The target is a TsetseEP domain-containing protein from Drosophila: MWRLVLLLSILQSAYTNPITPCEKLHTVMVLEITAFTKKALNEGVELLQRVIDNAELLELSDIDRIMLEQFAEFIESRRHAVDSEELSDLLEELVELLDLEDVSQELDECENPVAKLLRQYGFDTFEKNLEKQLRTFIERTEYHVEAYLKRQYAKDSEMPTWFTEFQKENDIERKYLMFLEVLENIDC

The starting binder is a 122-residue nanobody, numbered sequentially rather than by an antibody scheme: QVQLVESGGGLVQAGASLRLSCAASGSSVNSRNGYMGWYRQAPGKQRELVAAIRSRGRYTNYADSVKGRFTISRDRAKNMVYLQMNSLKPEDTAVYYCNFVDLRVFSRGQSWGQGTQVTVSS

Backbone model:
């Protein structure tokens, strides 16, 4: 409720006060990355929590206990994260923790009960949903940036050059990182 | 696939200081979900955690028996982890082991060094 009210206040200000097209684009980019990141993190936290909840009946090795402690600490970090940079850093941490970039010569060992619980409690669905959400986010970003550039005749912006490189990039994870970089460097 | 080499152990008198070093090499040492630590094992006792530091750098954990005396730190550029041991006591006598745990769930692994002896005489 309170955070929705803050978001609505920002959007209402854009309606009633003149803002530059650059400031409007920046606001949309922040809203898009924040929405994507929160959804991905919340689904990840739910998955990790299901694993923790169902692990207490298992005989766990020391490394399995350390991994579950890491999951619990991640869940706590999500609870306290507020701004888009914190949320994006947490998402990158989650991606690495769950090995979503898959360097692949992976152990298919019976001795990894945490991985088995992850698969049992929705890892494949989470992974597919994350990729779909990332692709949707990229498509929405391209739409908004393209619309902005069609309306802007300013030639001294880095945005047209950046957008050309963004469209050439085929790796959605690299596109995500390119977005984070331009968002940090955008100057209105 | 992390390899760990400890150094800096030795014989010292009670109240002295030592600095242990752990050189880490391998593909996973800078993982954001990595965990590095120092464990020790005294004669006739089980191996116990002394200090740990996470790759994200905001979290350190110490055994109660060493709080205020020992400090763990990391130099990511050199792939080094250090344990500064001050105000050493005879009960700190043990073999000290460097440890790395890769917490990436499908790539998880644990590596140990060979250990370095610390002996504190009264």
């Amino acid at each position: 409720m309170w955070r929705l009210v803050l978001l609505l206040s920002i959007l209402q200000s854009a309606y009633t006060n003149p803002i530059t097209p650059c400031e409007k684009l920046h606001t949309v980019m922040v809203l898009e990355i924040t929405a994507f990141t929160k959804k991905a993190l919340n689904e990840g936290v739910e998955l990790l929590q299901r694993v923790i909840d169902n692990a207490e009946l298992l005989e766990l090795s020391d490394i399995d206990r350390i991994m579950l402690e890491q999951f619990a600490e991640f869940i706590e970090s999500r609870r306290h994260a507020v701004d888009s940079e914190e949320l994006s850093d947490l998402l990158e941490e989650l991606v690495e923790l769950l090995d979503l970039e898959d360097v692949s010569q992976e152990l298919d060992e019976c001795e990894n009960p945490v991985a088995k619980l992850l698969r049992q409690y929705g890892f494949d669905t989470f992974e597919k949903n994350l990729e779909k959400q990332l692709r949707t986010f990229i498509e929405r970003t391209e739409y908004h940036v393209e619309a902005y550039l069609k309306r802007q005749y300013a030639k001294d912006s880095e945005m047209p050059t950046w957008f050309t490189e963004f469209q050439k990039e085929n790796d959605i994870e690299r596109k995500y990182l390119m977005f984070l970089e331009v968002l940090e460097n955008i100057d209105c | 696939q992390v390899q760990l080499v400890e150094s800096g152990g030795g014989l010292v008198q009670a109240g002295a200081s030592l600095r242990l070093s752990c050189a880490a090499s391998g593909s996973s040492v800078n993982s954001r979900n990595g965990y590095m630590g120092w464990y020790r094992q005294a004669p006739g006792k089980q191996r116990e955690l002394v200090a740990a530091i996470r790759s994200r750098g905001r979290y350190t954990n110490y055994a109660d028996s060493v709080k205020g005396r020992f400090t763990i730190s990391r130099d990511r550029a050199k792939n080094m982890v250090y344990l500064q041991m001050n105000s050493l006591k005879p009960e700190d006598t043990a073999v000290y082991y460097c440890n790395f745990v890769d917490l990436r769930v499908f790539s998880r692994g644990q590596s140990w060094g060979q250990g370095t002896q610390v002996t504190v005489s009264s």

The site is mostly helical, with hydrophobic target residues such as Ile63, Met67, Leu97 and Leu118 among acidic ones such as Glu73, Glu93, Glu96 and Asp99. The nanobody's CDR3 loop covers much of the hydrophobic surface, while CDR1 and CDR2 meet the glutamates. All structures and binding changes here are computed, not measured. Each mutant edits the best design so far and is compared with it.

What do R104P and V105P do to affinity?

Prediction: They lower it. Binder Arg104 rests on target Glu96, while Val105 sits against target Met67, Ala115 and Leu118 and shares a backbone hydrogen bond with Leu97. The mutant has no reliable pose; consecutive prolines may constrain the loop too much.

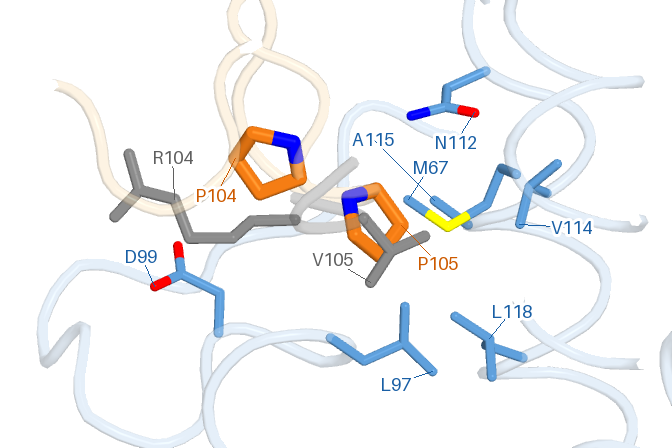
R104P and V105P near target Met67, Leu97 and Leu118, with old side chains gray, new ones orange and target residues blue. The close-ups each come from a single predicted structure, whose polar contacts are dashed; only those that persist from model to model count as bonds in the text.

True or false: S31R with R104V changes binding very little?

Prediction: False; binding deteriorates sharply. Both original residues touch target Glu96, the serine through a hydrogen bond. The mutant cannot be placed confidently, so neither edit can be singled out.

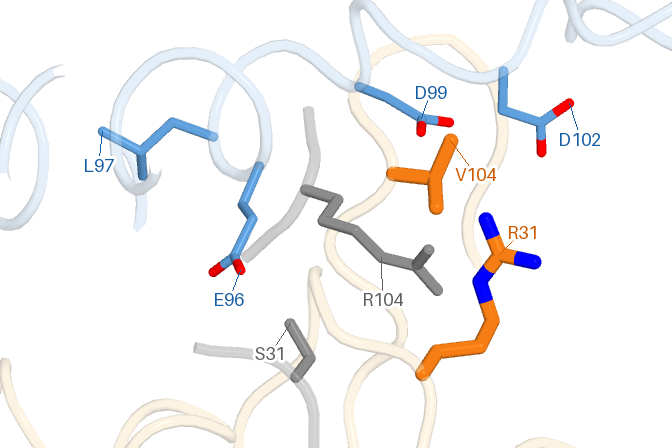
S31R and R104V near target Glu96, Leu97 and Asp99.

Can the S31A, N33D mutant out-bind the best design so far?

Prediction: No, it ties and is set aside. Binder Ala31 only grazes target Glu96, and Asp33 trades target Glu93 and Leu97 for a hydrogen bond to Gln70. The pose shifts and binder Arg32 loses its salt bridge to target Glu92, suggesting these contacts are negotiable.

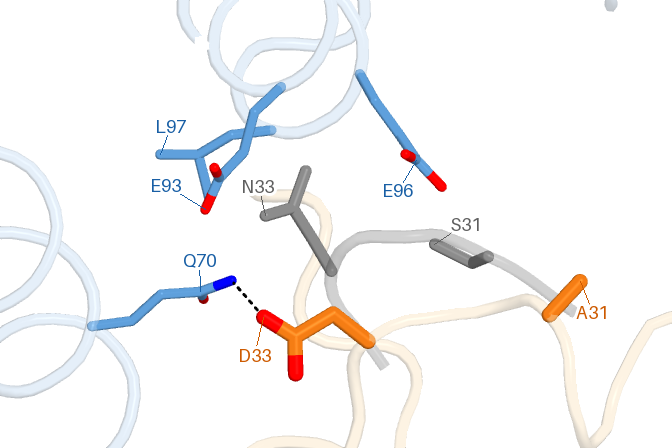
S31A and N33D near target Gln70, Glu93 and Glu96.

Would skipping L103V with R108Y mean missing a better binder?

Prediction: No; binding declines. The binder's shorter Val103 loses target Ile66. Its Tyr108 still covers target Ile63 and Met67, but lacks arginine's salt bridge to Asp64 and hydrogen bonds to Glu111 and Asn112. The pose shifts, adding contacts elsewhere but costing some at binder Arg32 and Asn33.

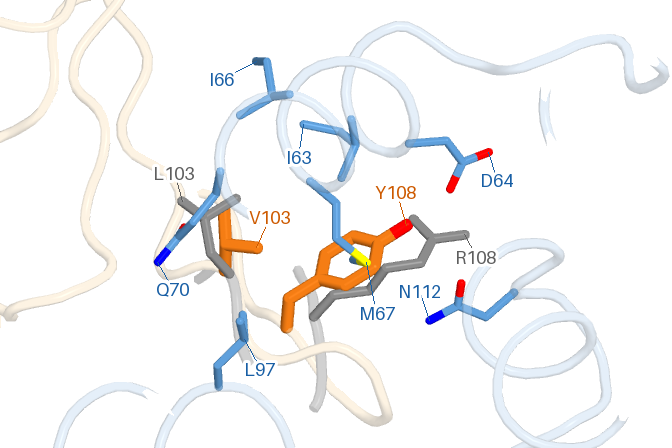
L103V and R108Y near target Ile63, Asp64 and Ile66.

Is the L103I, R108D mutant a stronger binder or a weaker one?

Prediction: A much weaker one, with no dependable pose. Aspartate puts a negative charge where arginine pairs with target Asp64, so repulsion is a plausible contributor.

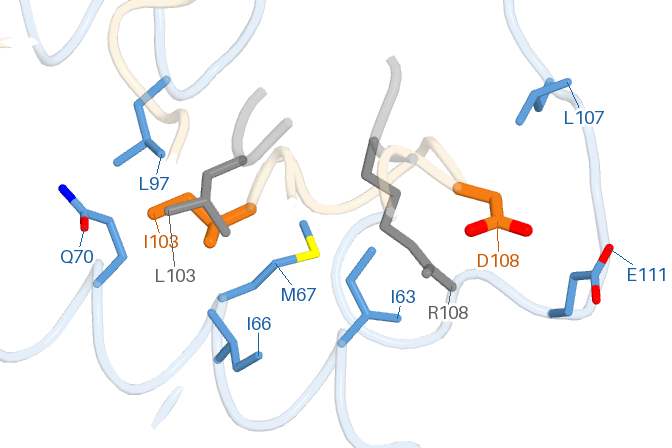
L103I and R108D overlaid on the earlier pose, near target Ile63, Met67 and Glu111.

Would R32D with R108W raise or lower binding?

Prediction: Lower it, by a lot. The binder gives up the arginines that pair with target Glu92 and Asp64. The new arrangement is uncertain, but a more negative binder probably suits this acidic surface poorly.

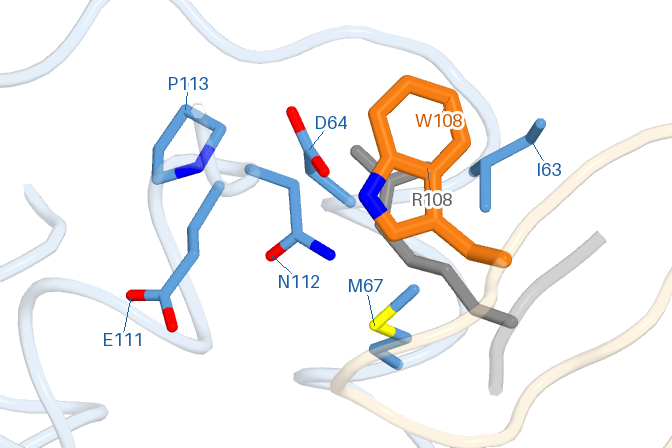
R108W near target Asp64, Glu111 and Asn112.

What happens to affinity with V105W and R108N?

Prediction: It falls steeply, and no clear pose emerges. Tryptophan may be too bulky for valine's place beside target Ala115, while neutral asparagine cannot form a salt bridge with Asp64.

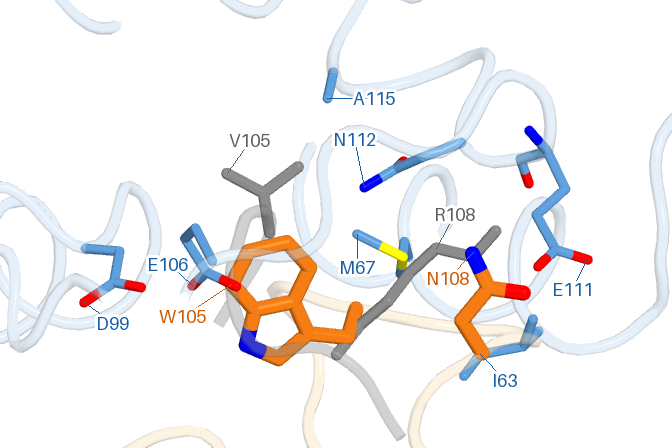
V105W and R108N overlaid on the earlier pose, near target Met67, Asn112 and Ala115.

True or false: S28G with R108F makes little difference to binding?

Prediction: False; binding is far weaker. Binder Ser28 has no stable target contact, though glycine could loosen its loop, and phenylalanine lacks arginine's charge and hydrogen bonds. Without a trustworthy pose, both explanations remain guesses.

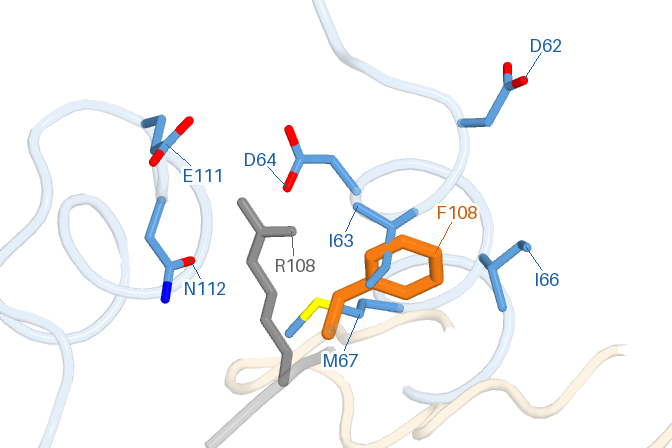
R108F overlaid on the earlier pose, near target Ile63, Asp64 and Met67.

Can R56G with R108F beat the best design so far?

Prediction: No, it falls short. The edits remove the binder's salt-bridge partners for target Glu93 and Asp64, and the mutant's placement is unresolved.

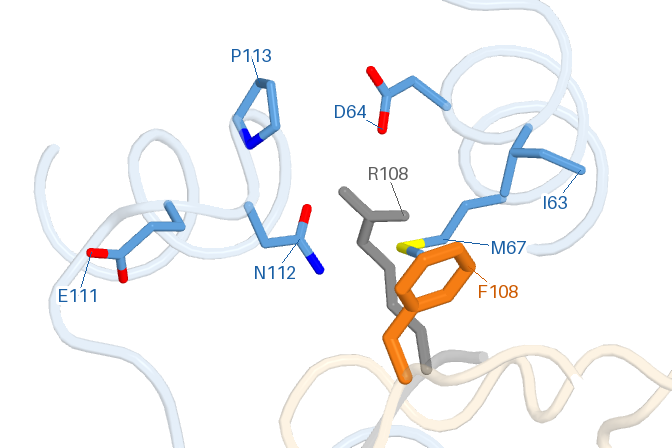
R108F near target Asp64, Glu111 and Asn112.

Would dropping the R32E, F106P mutant mean overlooking a better binder?

Prediction: No; binding weakens. Binder Phe106 lies against target Asp99, Ala115, Arg119 and Phe123, whereas proline, in a different pose, merely brushes Asn112. Binder Glu32 keeps none of arginine's contacts with target Glu92 and Glu96, as like charges might suggest.

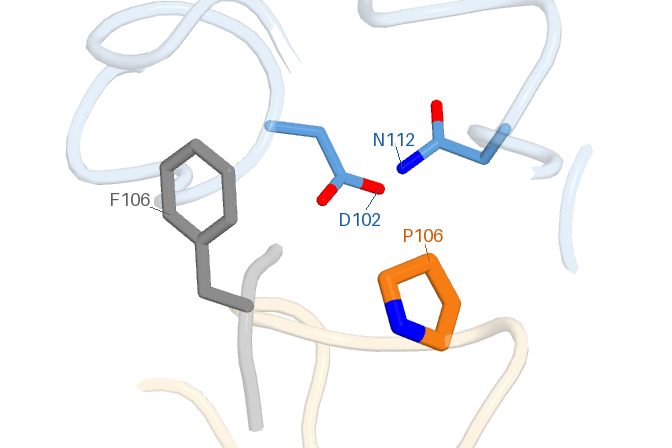
F106P near target Asp102 and Asn112, with the old binder overlaid on the new pose.

Which describes the L103I, V105I mutant: stronger or weaker?

Prediction: Weaker. Binder Ile103 trades target Ile66 for Leu97, and Ile105 additionally reaches target Leu98, Asp99 and Val114. Elsewhere, binder Ser107 loses its hydrogen bond to target Asp99, and Arg32 its packing against target Glu92. These mixed changes do not clearly explain the decline.

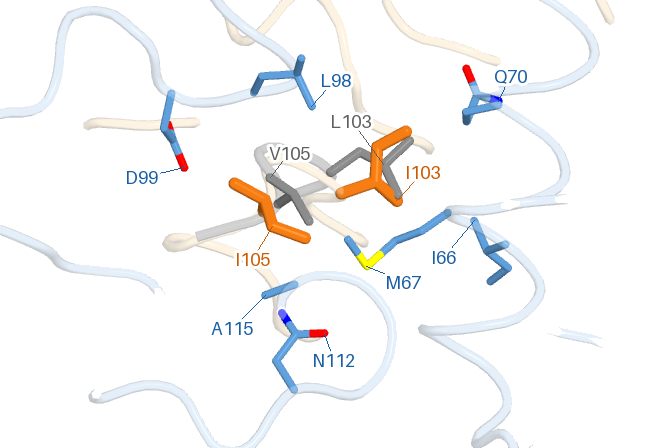
L103I and V105I near target Ile66, Met67 and Leu98.

Should N33M with V105T raise or lower binding?

Prediction: Lower it greatly, leaving no convincing pose. Methionine replaces an asparagine that hydrogen-bonds to target Glu93's backbone. Threonine brings a hydroxyl to the greasy patch around target Met67 and Leu118, where burying it could be costly.

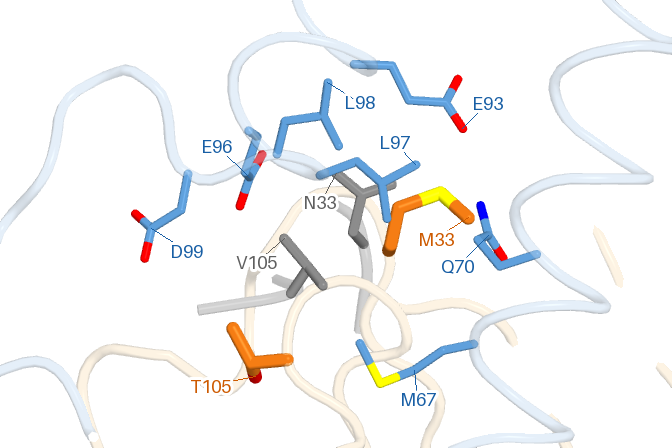
N33M and V105T overlaid on the earlier pose, near target Met67, Glu93 and Leu97.

What do N33F and V105P do to affinity?

Prediction: They raise it, and both are carried forward. Binder Phe33 exchanges a hydrogen bond for packing along target Glu93, Glu96 and Leu97. Binder Pro105 gives up target Met67 and the Leu97 backbone bond, but keeps Ala115 and Leu118 and adds Phe71 and Val114.

Next door, binder Arg104 gains a salt bridge to target Asp99. That was impossible when V105P came with R104P, so proline's value may depend on its company.

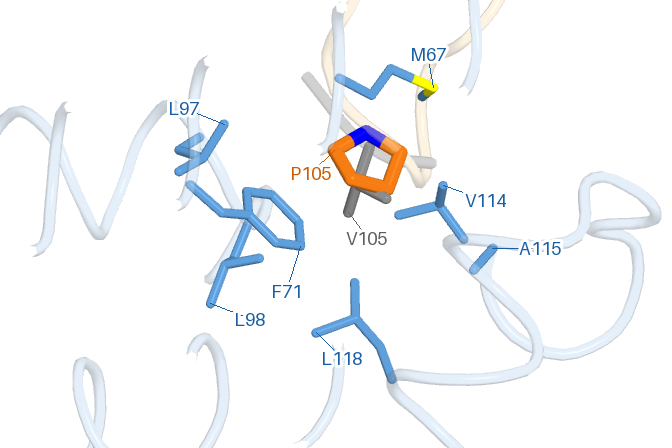
V105P near target Phe71, Val114, Ala115 and Leu118.

True or false: R56G with S107D leaves binding much the same?

Prediction: True, and neither edit is kept. Binder Gly56 loses the salt bridge to target Glu93. Binder Asp107 replaces hydrogen bonds to target Asp99 with a close like charge, and Arg104 loses its bridge there. The contacts do not account for the tie.

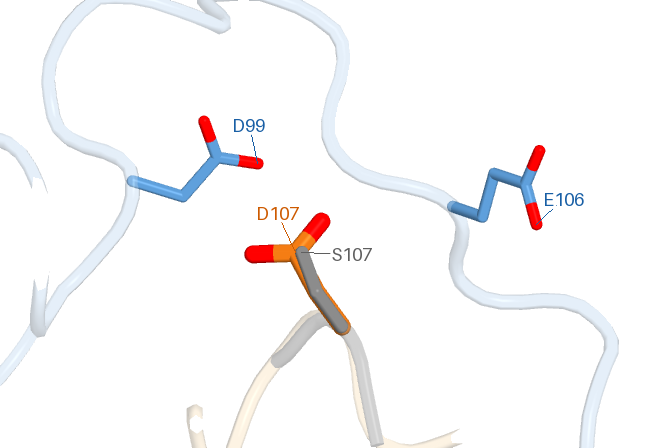
S107D near target Asp99 and Glu106.

Can G57N with R108K out-bind the best design so far?

Prediction: Yes, and both edits stay. Binder Asn57 lightly touches target Glu73, where glycine has no steady contact. Binder Lys108 leaves target Ile63, Asp64, Met67 and Asn112 without finding a stable partner, and CDR1 loses hydrogen bonds to target Glu96. Contacts leave the gain unexplained, though lysine, unlike the earlier replacements, preserves the positive charge.

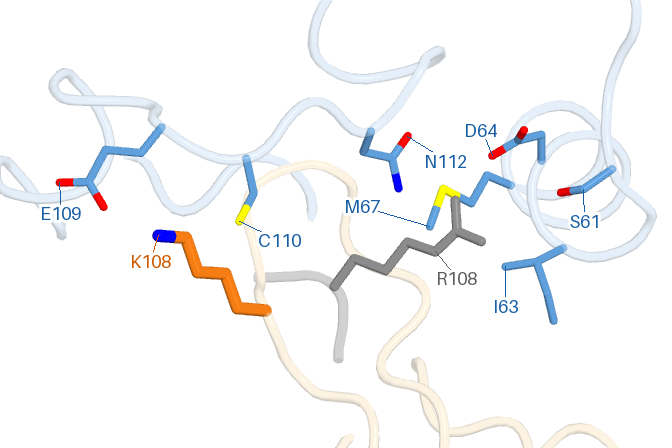
R108K near target Ile63, Asp64 and Asn112.

Would passing over R104K with P105Q mean missing a better binder?

Prediction: No; binding drops sharply and the pose becomes uncertain. Lysine may not reproduce arginine's contacts with target Glu96, Leu97 and Asp99, and polar glutamine seems ill suited to proline's seat against Phe71 and Val114.

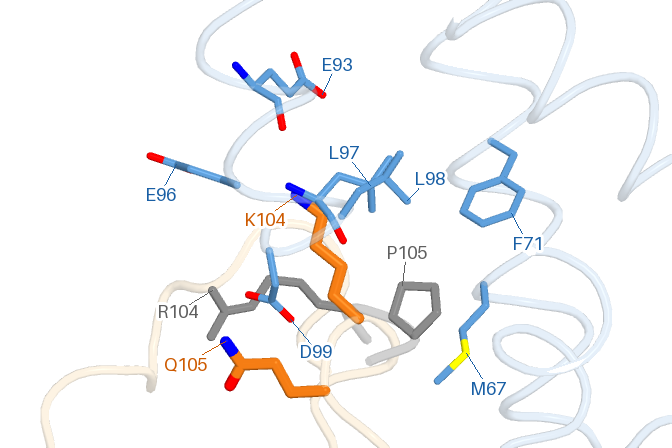
R104K and P105Q overlaid on the earlier pose, near target Phe71, Leu97 and Asp99.

Do F33N and P105V make a stronger binder or a weaker one?

Prediction: A far weaker one, with no settled pose. Restoring the starting residues removes the rings lying against target Leu97 and Phe71. This supports the pair's importance without separating their contributions.

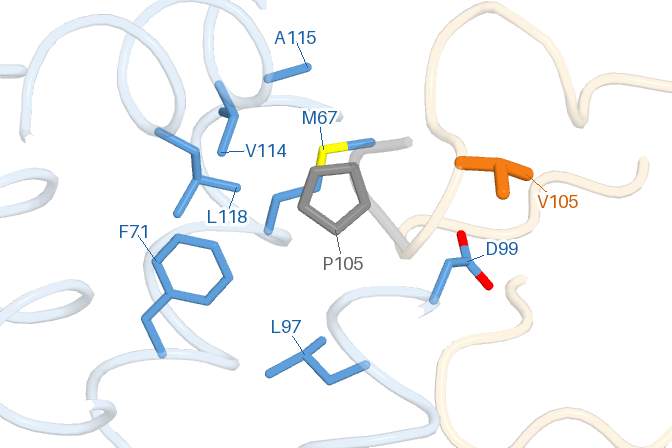
P105V overlaid on the earlier pose, near target Phe71, Val114 and Leu118.

Would Y35L with Y59K raise or lower binding?

Prediction: Raise it, and both are adopted. Binder Lys59 forms salt bridges with target Glu69 and Glu73, where tyrosine makes no lasting contact. Binder Leu35 keeps target Ile66 but releases Ile63, while binder Leu49 and Asn61 settle against target Asp62 and Ile66, respectively. Charge pairing and repacking may both help.

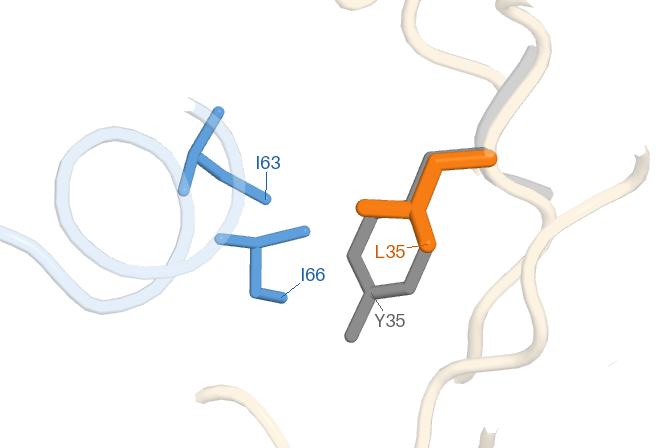
Y35L near target Ile63 and Ile66.

That mutant is the overall best, carrying N33F, Y35L, G57N, Y59K, V105P and R108K. It has a confidently modelled interface and is predicted to bind far better than the start.

Its sequence is: QVQLVESGGGLVQAGASLRLSCAASGSSVNSRFGLMGWYRQAPGKQRELVAAIRSRNRKTNYADSVKGRFTISRDRAKNMVYLQMNSLKPEDTAVYYCNFVDLRPFSKGQSWGQGTQVTVSS

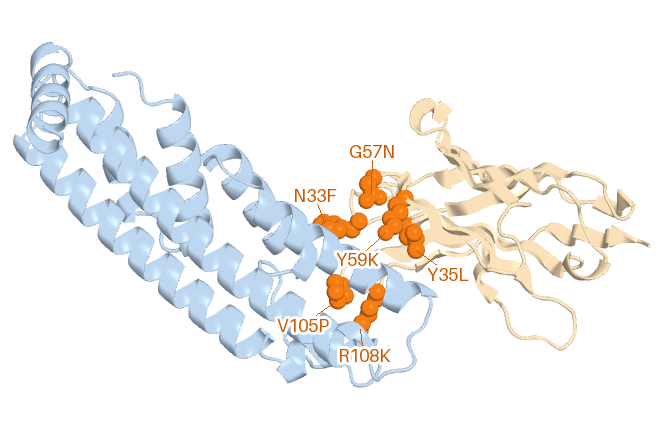
The final complex, with the target pale blue, the binder pale orange and side chains that differ from the start as orange spheres.

The predictions favor a hydrophobic core with positive charges around it. In the core, they favor an aromatic ring at binder position 33 against target Leu97, a compact proline at 105 against Phe71 and Val114, phenylalanine at 106 against Leu118 and Phe123, and leucines at 35 and 103 against Ile66.

Around it, binder Arg32, Arg54, Lys59 and Arg104 pair with the target's Glu96, Glu73, Glu69 and Asp99, and binder Asn57 hydrogen-bonds to target Glu73. Binder Lys108 ends up paired with target Asp108, and every mutant lacking a positive charge at that position is predicted to bind worse. Binder Arg56 appears more dispensable.

The predictions argue against acids at binder positions 32 and 108, polar or larger side chains at 105, and proline at 104 or 106. Because the edits all come in pairs, these preferences for single positions remain inferences.